Engineer: The site on this bacterial DUF6915 domain-containing protein mixes greasy side chains with polar ones and exposed backbone. How does a nanobody cover the first without burying the rest unpaired? The target sequence is: MAHPYHHAVSSARTFGGQPEEYLPIHNWFDQTKAHLPDVRHRALLHSSFGIFLCEQVFGATLTLATGRQVPVRLIGEQHVREDMGGEIPTVQDWLGDLPLRPWMTRGAARLSEEGT

The starting nanobody, numbered sequentially along its chain, is: QVQLQESGGGLVQAGGSLRLSCAASGSSSTPYAMGWYRQAPGKEREFVAGINYGGNTNYADSVKGRFTISRDNAKNTVYLQMNSLKPEDTAVYYCAVSTYPIFISLIELSELYNYWGQGTQVTVSS

Backbone model:
């Protein structure tokens, strides 16, 4: 199983600094491996919304030991693209074909009635 | 299993300065957020300042412009530079760390910090 260190190396190569400075951000994206043992764990954070959440946790920028500031959004985009074949899926991309279940569609069933 | 060691407290005259340090050791867990709290005798513990892994900071209104929080991610150490000290700043100052990711907007919530130091006394004489 690939460790997020390879993402940290990519970030250091692209944005400067050392891989260790980036590792907590990349570990954060992959934390969901503990909850699902296959690539579907990525549905939770490997998306444009996951990148938004990354910024909420780490802030807008990462300040390297050199003082250089790197946008956290770019680090997150790099992680997701590296794992998703160059793409950044949306929530719709991940969930758009998810079958509706009774517990999800209770309100939708009411909306599908004629004259509602 | 994170151990926190504060240092830098002491007695100082009003208007003076102190620099507190707190090193986190003993675990491979990332200190996603680090902060300082204080407790004066007979009062509730209150937030002073917090900093996330990215270096983004938040301060209590009572210390803005006088105190500066910073961190050294390589050393897992957080600092509090306290300038223009007032007798009202007299308290035991506690270092706190969260090893869980927390939103930056919640960095002042003490419930989200899972490791705490023993505290260091700061006394500001008038």
């Amino acid at each position: 199983m690939a460790h997020p260190y390879h993402h940290a190396v990519s970030s250091a190569r692209t944005f400067g600094g050392q891989p260790e400075e980036y590792l907590p951000i990349h570990n954060w994206f992959d934390q969901t491996k503990a909850h699902l043992p296959d690539v579907r764990h990525r549905a939770l954070l490997h998306s444009s919304f996951g990148i938004f959440l990354c910024e909420q946790v780490f802030g807008a920028t990462l300040t390297l030991a050199t003082g250089r500031q790197v946008p956290v959004r770019l680090i997150g985009e790099q992680h997701v693209r590296e794992d998703m074949g160059g793409e950044i899926p949306t929530v719709q991309d991940w969930l758009g074909d998810l079958p509706l279940r009774p517990w999800m569609t209770r309100g939708a069933a009411r909306l599908s009635e004629e004259g509602t | 299993q994170v151990q926190l060691q504060e240092s830098g407290g002491g007695l100082v005259q009003a208007g003076g300065s102190l620099r507190l340090s707190c090193a986190a050791s003993g675990s491979s867990s990332t200190p996603y957020a680090m902060g300082w709290y204080r407790q004066a005798p007979g009062k509730e513990r209150e937030f002073v300042a917090g900093i996330n892994y990215g270096g983004n900071t938040n301060y209590a209104d009572s210390v803005k412009g006088r105190f500066t929080i910073s961190r050294d991610n390589a050393k897992n150490t957080v600092y509090l530079q306290m300038n223009s000290l007032k007798p009202e700043d007299t308290a035991v100052y506690y270092c706190a760390v969260s090893t869980y990711p927390i939103f930056i907007s919640l960095i002042e919530l003490s419930e989200l910090y899972n490791y705490w130091g023993q505290g260091t006394q700061v006394t500001v004489s008038s």

Analyst: All structures and binding effects here come from computation, not measurement. At the start, the binder's CDR1 rests T30 on target P24 and Y32 on target F58. In CDR2, N52, Y53, G54 and N56 hydrogen-bond to target backbone. CDR3 sets P101 against target W28 and F103 against target L53, Q56 and V57, while I104 pairs its backbone with that of Q56.

Engineer: Is binding lost with T57A?

Analyst: No, it's predicted to be preserved. Neither threonine nor alanine at this CDR2 position keeps a steady contact, so the hydroxyl seems dispensable. Binder G54 gains a backbone hydrogen bond with target F58, without a clear benefit. The starting design remains the current lead.

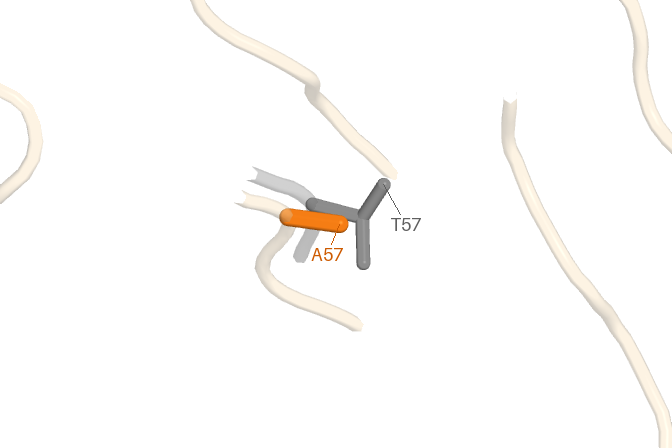
T57A has no target residue near enough to draw; close-ups show the old side chain in gray, the new in orange and target residues in blue. Here and below, any dashes link polar atoms that lie close in one sampled model; the text counts only contacts that most of the models share.

Engineer: Hypothetically, would Y32F make this binder worse at binding the target or better?

Analyst: Worse, by prediction. The CDR1 tyrosine lies against target F58, but with phenylalanine the binder has no reliable placement. Only the hydroxyl is removed, so it may matter, although no hydrogen bond from it explains the loss. Y32 stays.

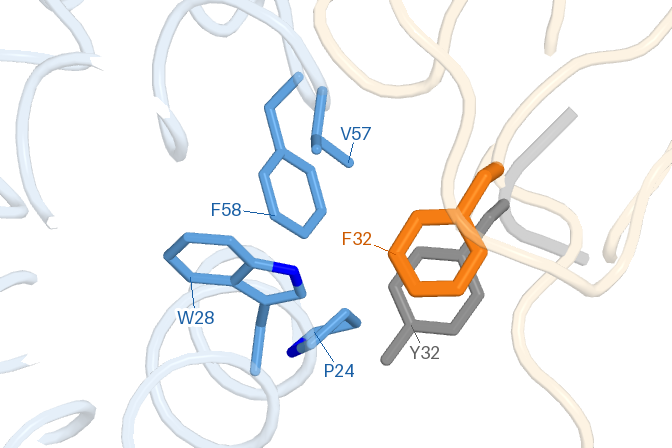
Y32F is shown with target P24, W28, V57 and F58.

Engineer: Does P101Q strengthen how the binder holds onto the target?

Analyst: No, predicted binding gets much weaker. Proline in CDR3 sits against target W28, and the glutamine variant finds no convincing docked position. Proline both stiffens a loop and stacks well on aromatic rings, and a flexible polar chain probably gives up both advantages.

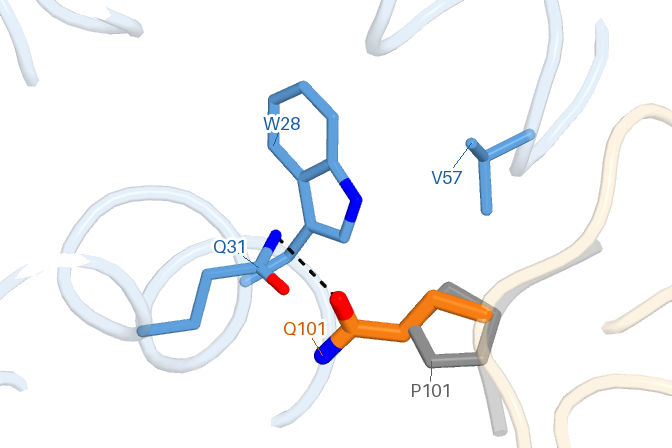
P101Q is shown with target W28, Q31 and V57.

Engineer: Is binding lost with A33I?

Analyst: No, the prediction is a gain, and this variant becomes the current lead. Neither residue at this CDR1 position steadily touches the target, so contacts don't explain it. The larger branched side chain might brace the binder's own loops.

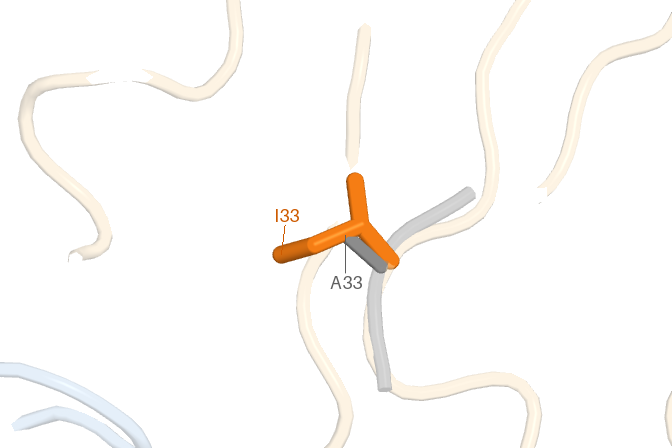
A33I is shown with no target residue close enough to draw.

Engineer: Would T30V/P101F/I102V make binding worse or better?

Analyst: Worse, as modelled, so it is set aside. Binder V30 meets target P24 as threonine did, and Y32 now reaches P24 too. In CDR3, F101 extends from target W28 to Q31, V57 and F58, while position 102 remains marginal. Broader contact need not mean a better fit. Losing proline's rigidity could be the cost, but the mutations can't be separated.

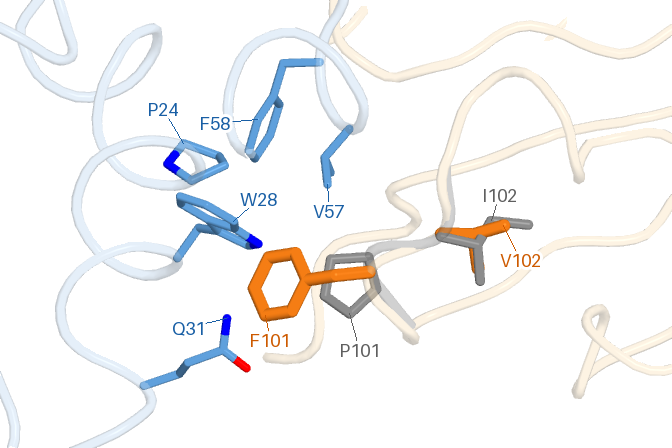
P101F and I102V are shown with target P24, W28, Q31, V57 and F58.

Engineer: Does N52M/Y53R/I102P strengthen the hold?

Analyst: No, computed binding falls sharply, and no trustworthy pose emerges. In the current lead, binder N52 hydrogen-bonds to the backbone of target V57 and F58, which methionine's side chain can't do. Binder Y53 bonds to the backbone of target E21 and covers P24, F58 and L62, a greasy patch likely to suit arginine poorly. Proline could also bend CDR3, where I102 only grazes target V57. Any of these may contribute.

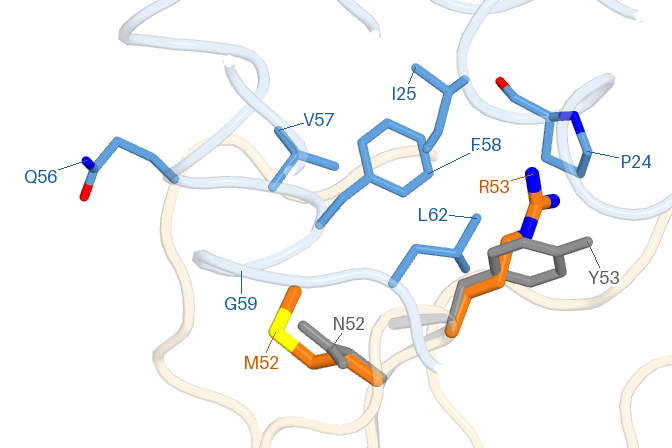
Y53R and N52M are laid onto the earlier design's pose, near target P24, V57, F58 and L62.

Engineer: Is binding lost with L106R?

Analyst: Yes, predicted binding declines, and leucine stays. This CDR3 position has no stable contact before or after, so the cause is unclear. Leucine may help the loop fold against the nanobody in a way a charged residue can't.

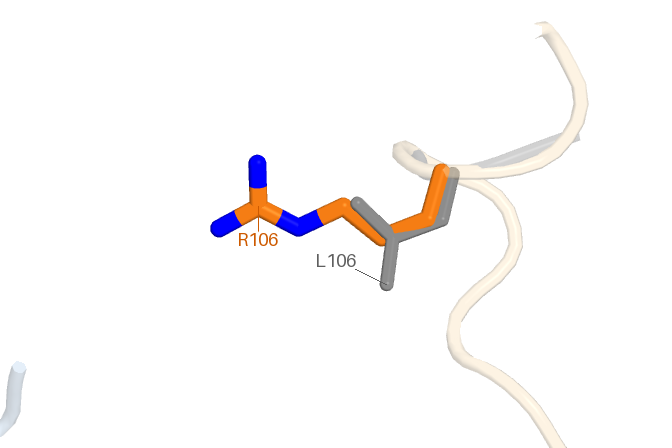
L106R is shown with no target residue within drawing range.

Engineer: Would P31L make the binder worse or better?

Analyst: Better, by prediction, and it joins A33I in the current lead. Position 31 in CDR1 makes no lasting contact either way, but its neighbour Y32 gains contact with target V57. Removing proline's constraint may let that tyrosine settle more fully.

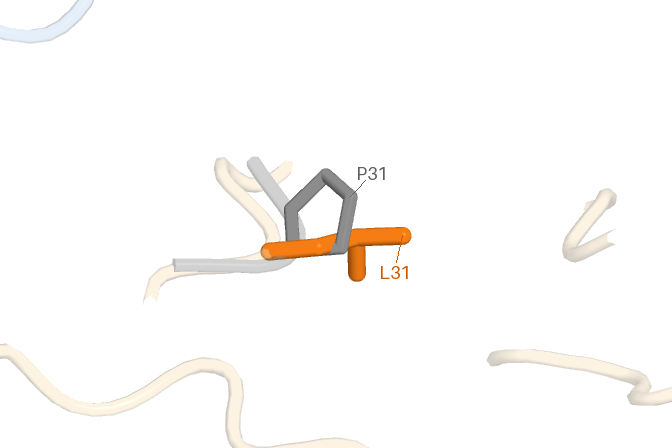
P31L is shown with no target residue near enough to include.

Engineer: Does P101M strengthen binding?

Analyst: No, modelled binding gets weaker, so proline is retained. In the current lead it touches target W28 and V57, whereas methionine keeps W28 but trades V57 for the polar Q31. Being hydrophobic is apparently not enough here, and the compact, rigid ring probably matters.

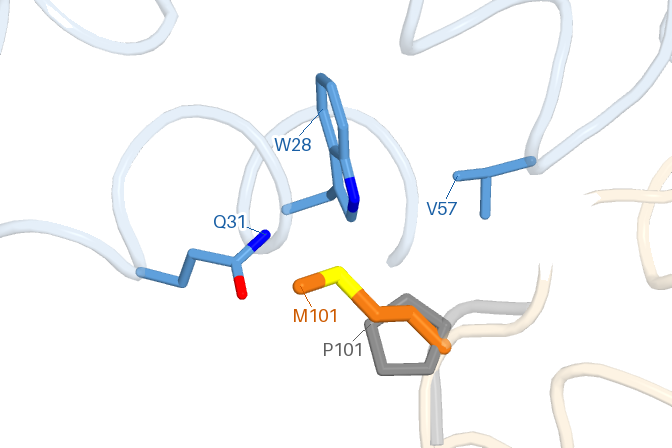
P101M is shown with target W28, Q31 and V57.

Engineer: Is binding lost with S98A?

Analyst: No, it's predicted to hold about level. Both serine and alanine at this CDR3 position lack steady target contact, and the hydroxyl seems to add little. The current lead is unchanged.

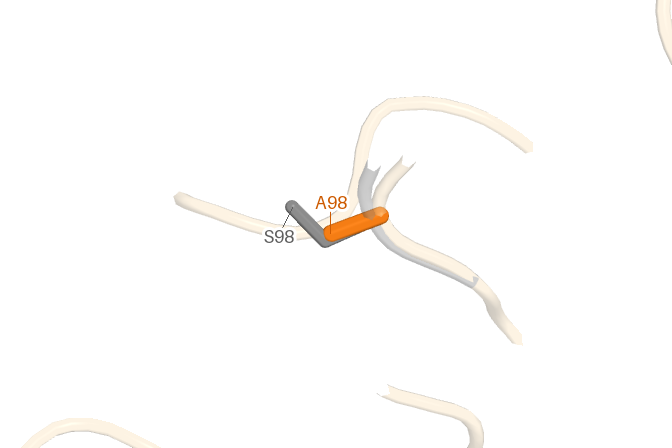
S98A is shown with no target residue close enough to appear.

Engineer: Would N56Y/S98A/E108G make binding worse or better?

Analyst: Better, as computed, and all three mutations enter the current lead. Binder N56 in CDR2 by now only brushes target F58 through T61, and tyrosine has no steady contact there. Nor do CDR3 positions 98 and 108, before or after. However, binder I104 gains packing against target Q56, perhaps because the loop sits differently. S98A alone is neutral, which points toward the other mutations or the combination.

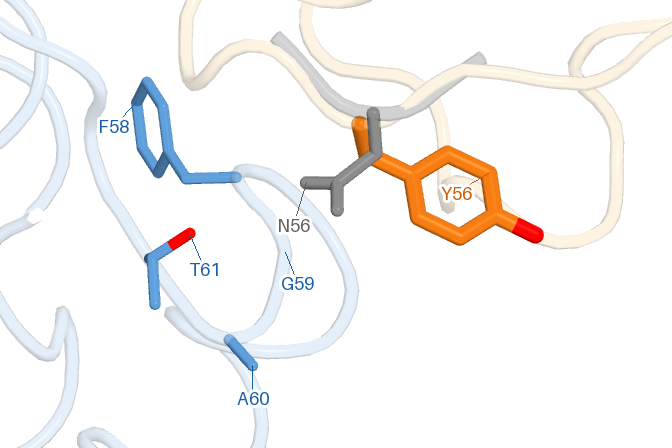
N56Y is shown with target F58, G59, A60 and T61.

Engineer: Does Y100H strengthen the hold?

Analyst: No, predicted binding stays roughly where it is, and the current lead keeps tyrosine. Although it is next to P101 in CDR3, neither ring engages the target consistently, which may be why a smaller, more polar one is tolerated.

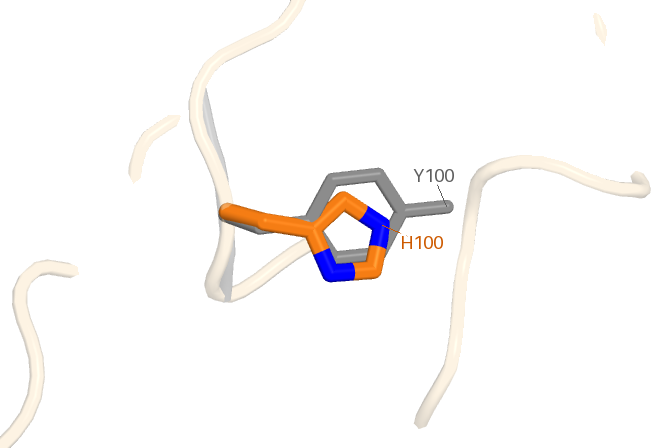
Y100H is shown with no target residue near enough to draw.

Engineer: Is binding lost with Y32V/P101A/I102L?

Analyst: Yes, predicted binding drops steeply, and the variant is discarded. Binder Y32 and P101 together cover target W28, V57 and F58, while the smaller valine and alanine merely skim the surface. The binder shifts: L102 reaches target L45, and binder S28 and T30 form hydrogen bonds with target N27 and P24. Meanwhile binder N52 loses target F58, and Y53 loses its bond to target E21. Shrinking both rings plausibly unseats the interface, though no single mutation can be blamed.

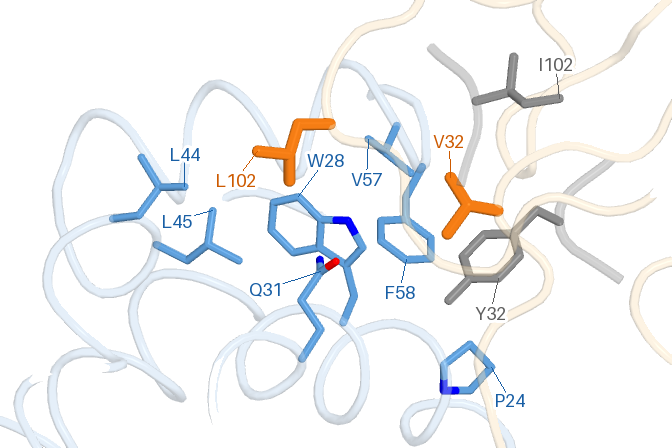
Y32V and I102L are shown with target residues including W28, L45, V57 and F58.

Engineer: On the current lead, would T57A make binding worse or better?

Analyst: Neither, according to the prediction. This CDR2 position again has no steady contact with either side chain, so the intervening mutations don't seem to have given it a role. Threonine stays.

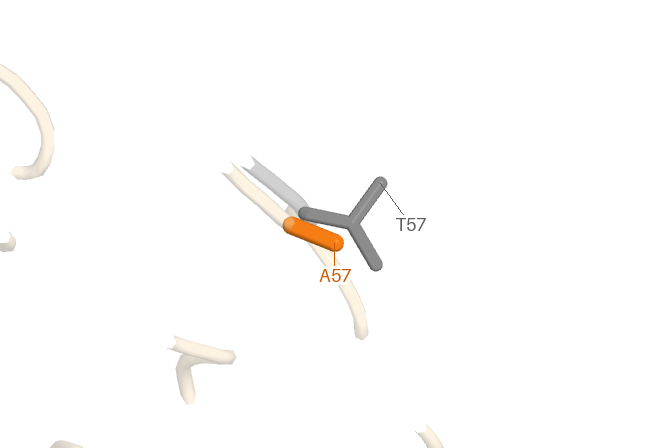
T57A is shown, again with no target residue close enough to draw.

Engineer: Does N52S/P101T/F103N strengthen binding?

Analyst: No, modelled binding is far weaker, so none of it is kept. Binder S52 retains the hydrogen bond to target V57 but loses F58. T101 replaces proline's packing with backbone hydrogen bonding to target W28 and Q31, and N103 hardly meets the surface where phenylalanine covers target Q56 and V57. The pose moves, and binder Y32 and G54 find new bonds, but Y53 loses target E21 and L62, and G54 loses target T63. The new polar contacts seem poor compensation for the original fit.

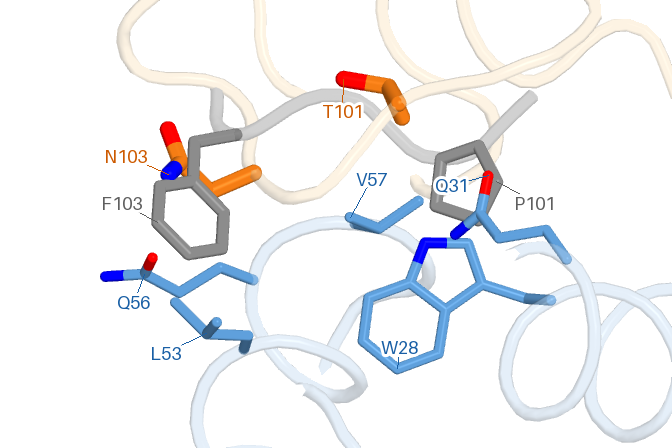
P101T and F103N are shown near target W28, Q31, L53, Q56 and V57, with the old binder laid onto the new pose.

Engineer: Is binding lost with Y53T/I102L/F103W?

Analyst: Yes, a large loss is predicted, with no dependable placement, and the current lead stands. Threonine is probably too short to replace binder Y53 across target E21, P24, F58 and L62. Tryptophan may be too bulky where F103 meets target Q56 and V57, while I102 has little contact to lose. Their separate effects are unknown.

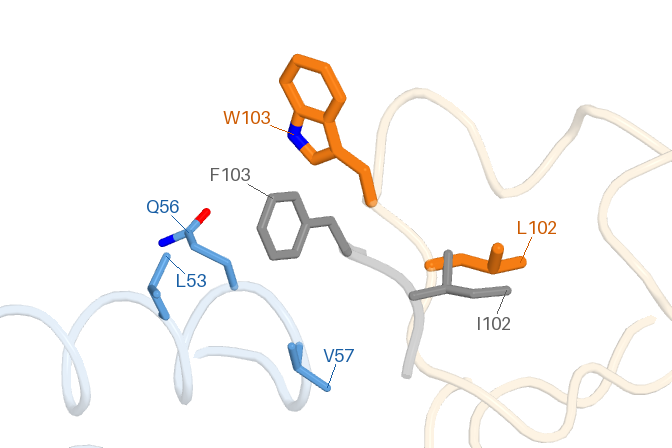
F103W and I102L are laid onto the earlier design's pose beside target L53, Q56 and V57.

Engineer: Would Y56N/I104L/S110A make binding worse or better?

Analyst: Worse, by prediction, so it isn't carried forward. Unlike tyrosine, the restored binder N56 hydrogen-bonds to the backbone of target F58 and T61 and touches G59. L104 keeps the backbone bond with target Q56 but loses isoleucine's packing on Q56 and G59. Position 110 in CDR3 has no steady contact either way. Isoleucine's branching may fit better, but that isn't isolated. Again, added hydrogen bonds don't guarantee a predicted gain.

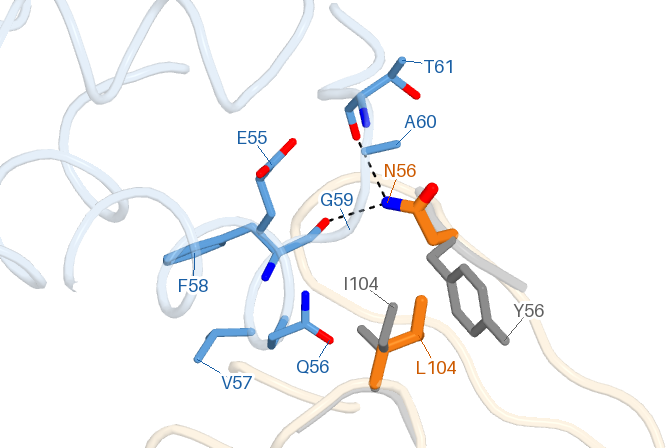
I104L and Y56N are shown with target residues E55 through T61.

Engineer: Does T30M/Y53M/F103Q strengthen the hold?

Analyst: No, computed binding gets much weaker, and the complex has no credible pose. The variant alters binder T30's contact with target P24, removes Y53's ring and hydroxyl, and puts a polar chain where F103 covers target V57. Losing aromatic contacts in both CDR2 and CDR3 is a likely cause, though the mutations aren't tested separately.

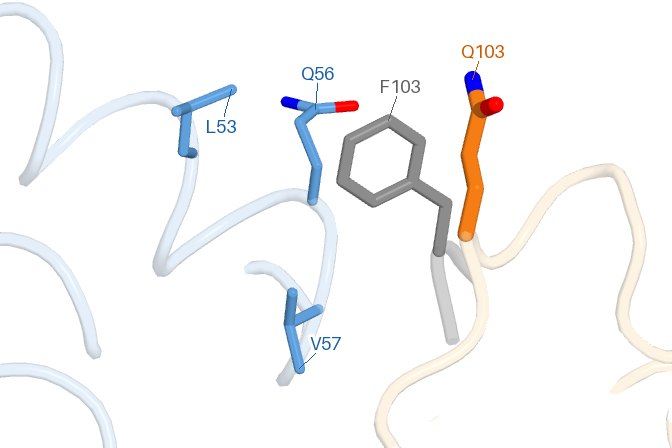
F103Q is laid onto the earlier design's pose beside target L53, Q56 and V57.

Engineer: Which design is best overall?

Analyst: The one carrying P31L/A33I/N56Y/S98A/E108G. Its predicted binding is far better than the start's, with moderate confidence in the interface. Its sequence is: QVQLQESGGGLVQAGGSLRLSCAASGSSSTLYIMGWYRQAPGKEREFVAGINYGGYTNYADSVKGRFTISRDNAKNTVYLQMNSLKPEDTAVYYCAVATYPIFISLIGLSELYNYWGQGTQVTVSS

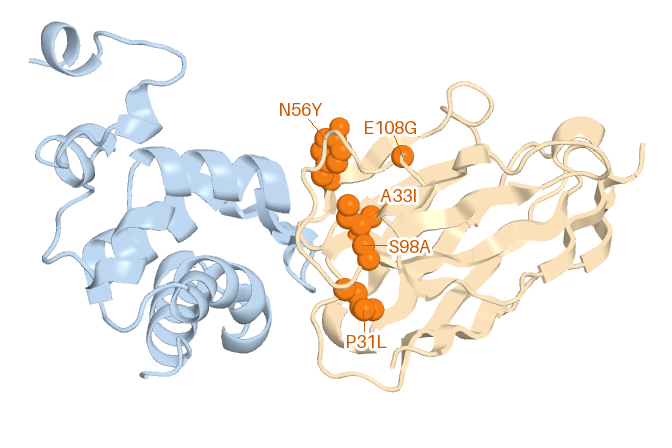
The whole final complex shows the target in pale blue, the binder in pale orange and side chains that differ from the start as orange spheres.

Engineer: So what does this target want from a binder?

Analyst: The predictions favor rings over its nonpolar patch: binder Y32 on target V57 and F58, Y53 across P24, F58 and L62, P101 on W28 and V57, and F103 on Q56 and V57. Binder T30 adds contact with target P24. They also favor pairing the target's backbone, with binder N52's amide at V57 and F58, Y53 at E21, G54's backbone at T63, and I104's backbone at Q56, where its branched side chain also packs.

The evidence is most direct for tyrosine at 32 and proline at 101, since the other contact positions change only in combinations. The predictions argue against replacing these rings, putting arginine at binder position 106, or chasing extra contacts at the expense of the pose. The modelled gains all come from positions with little or no direct contact, notably larger hydrophobic residues at binder 31 and 33, which suggests keeping the contact residues and tuning the loops that present them.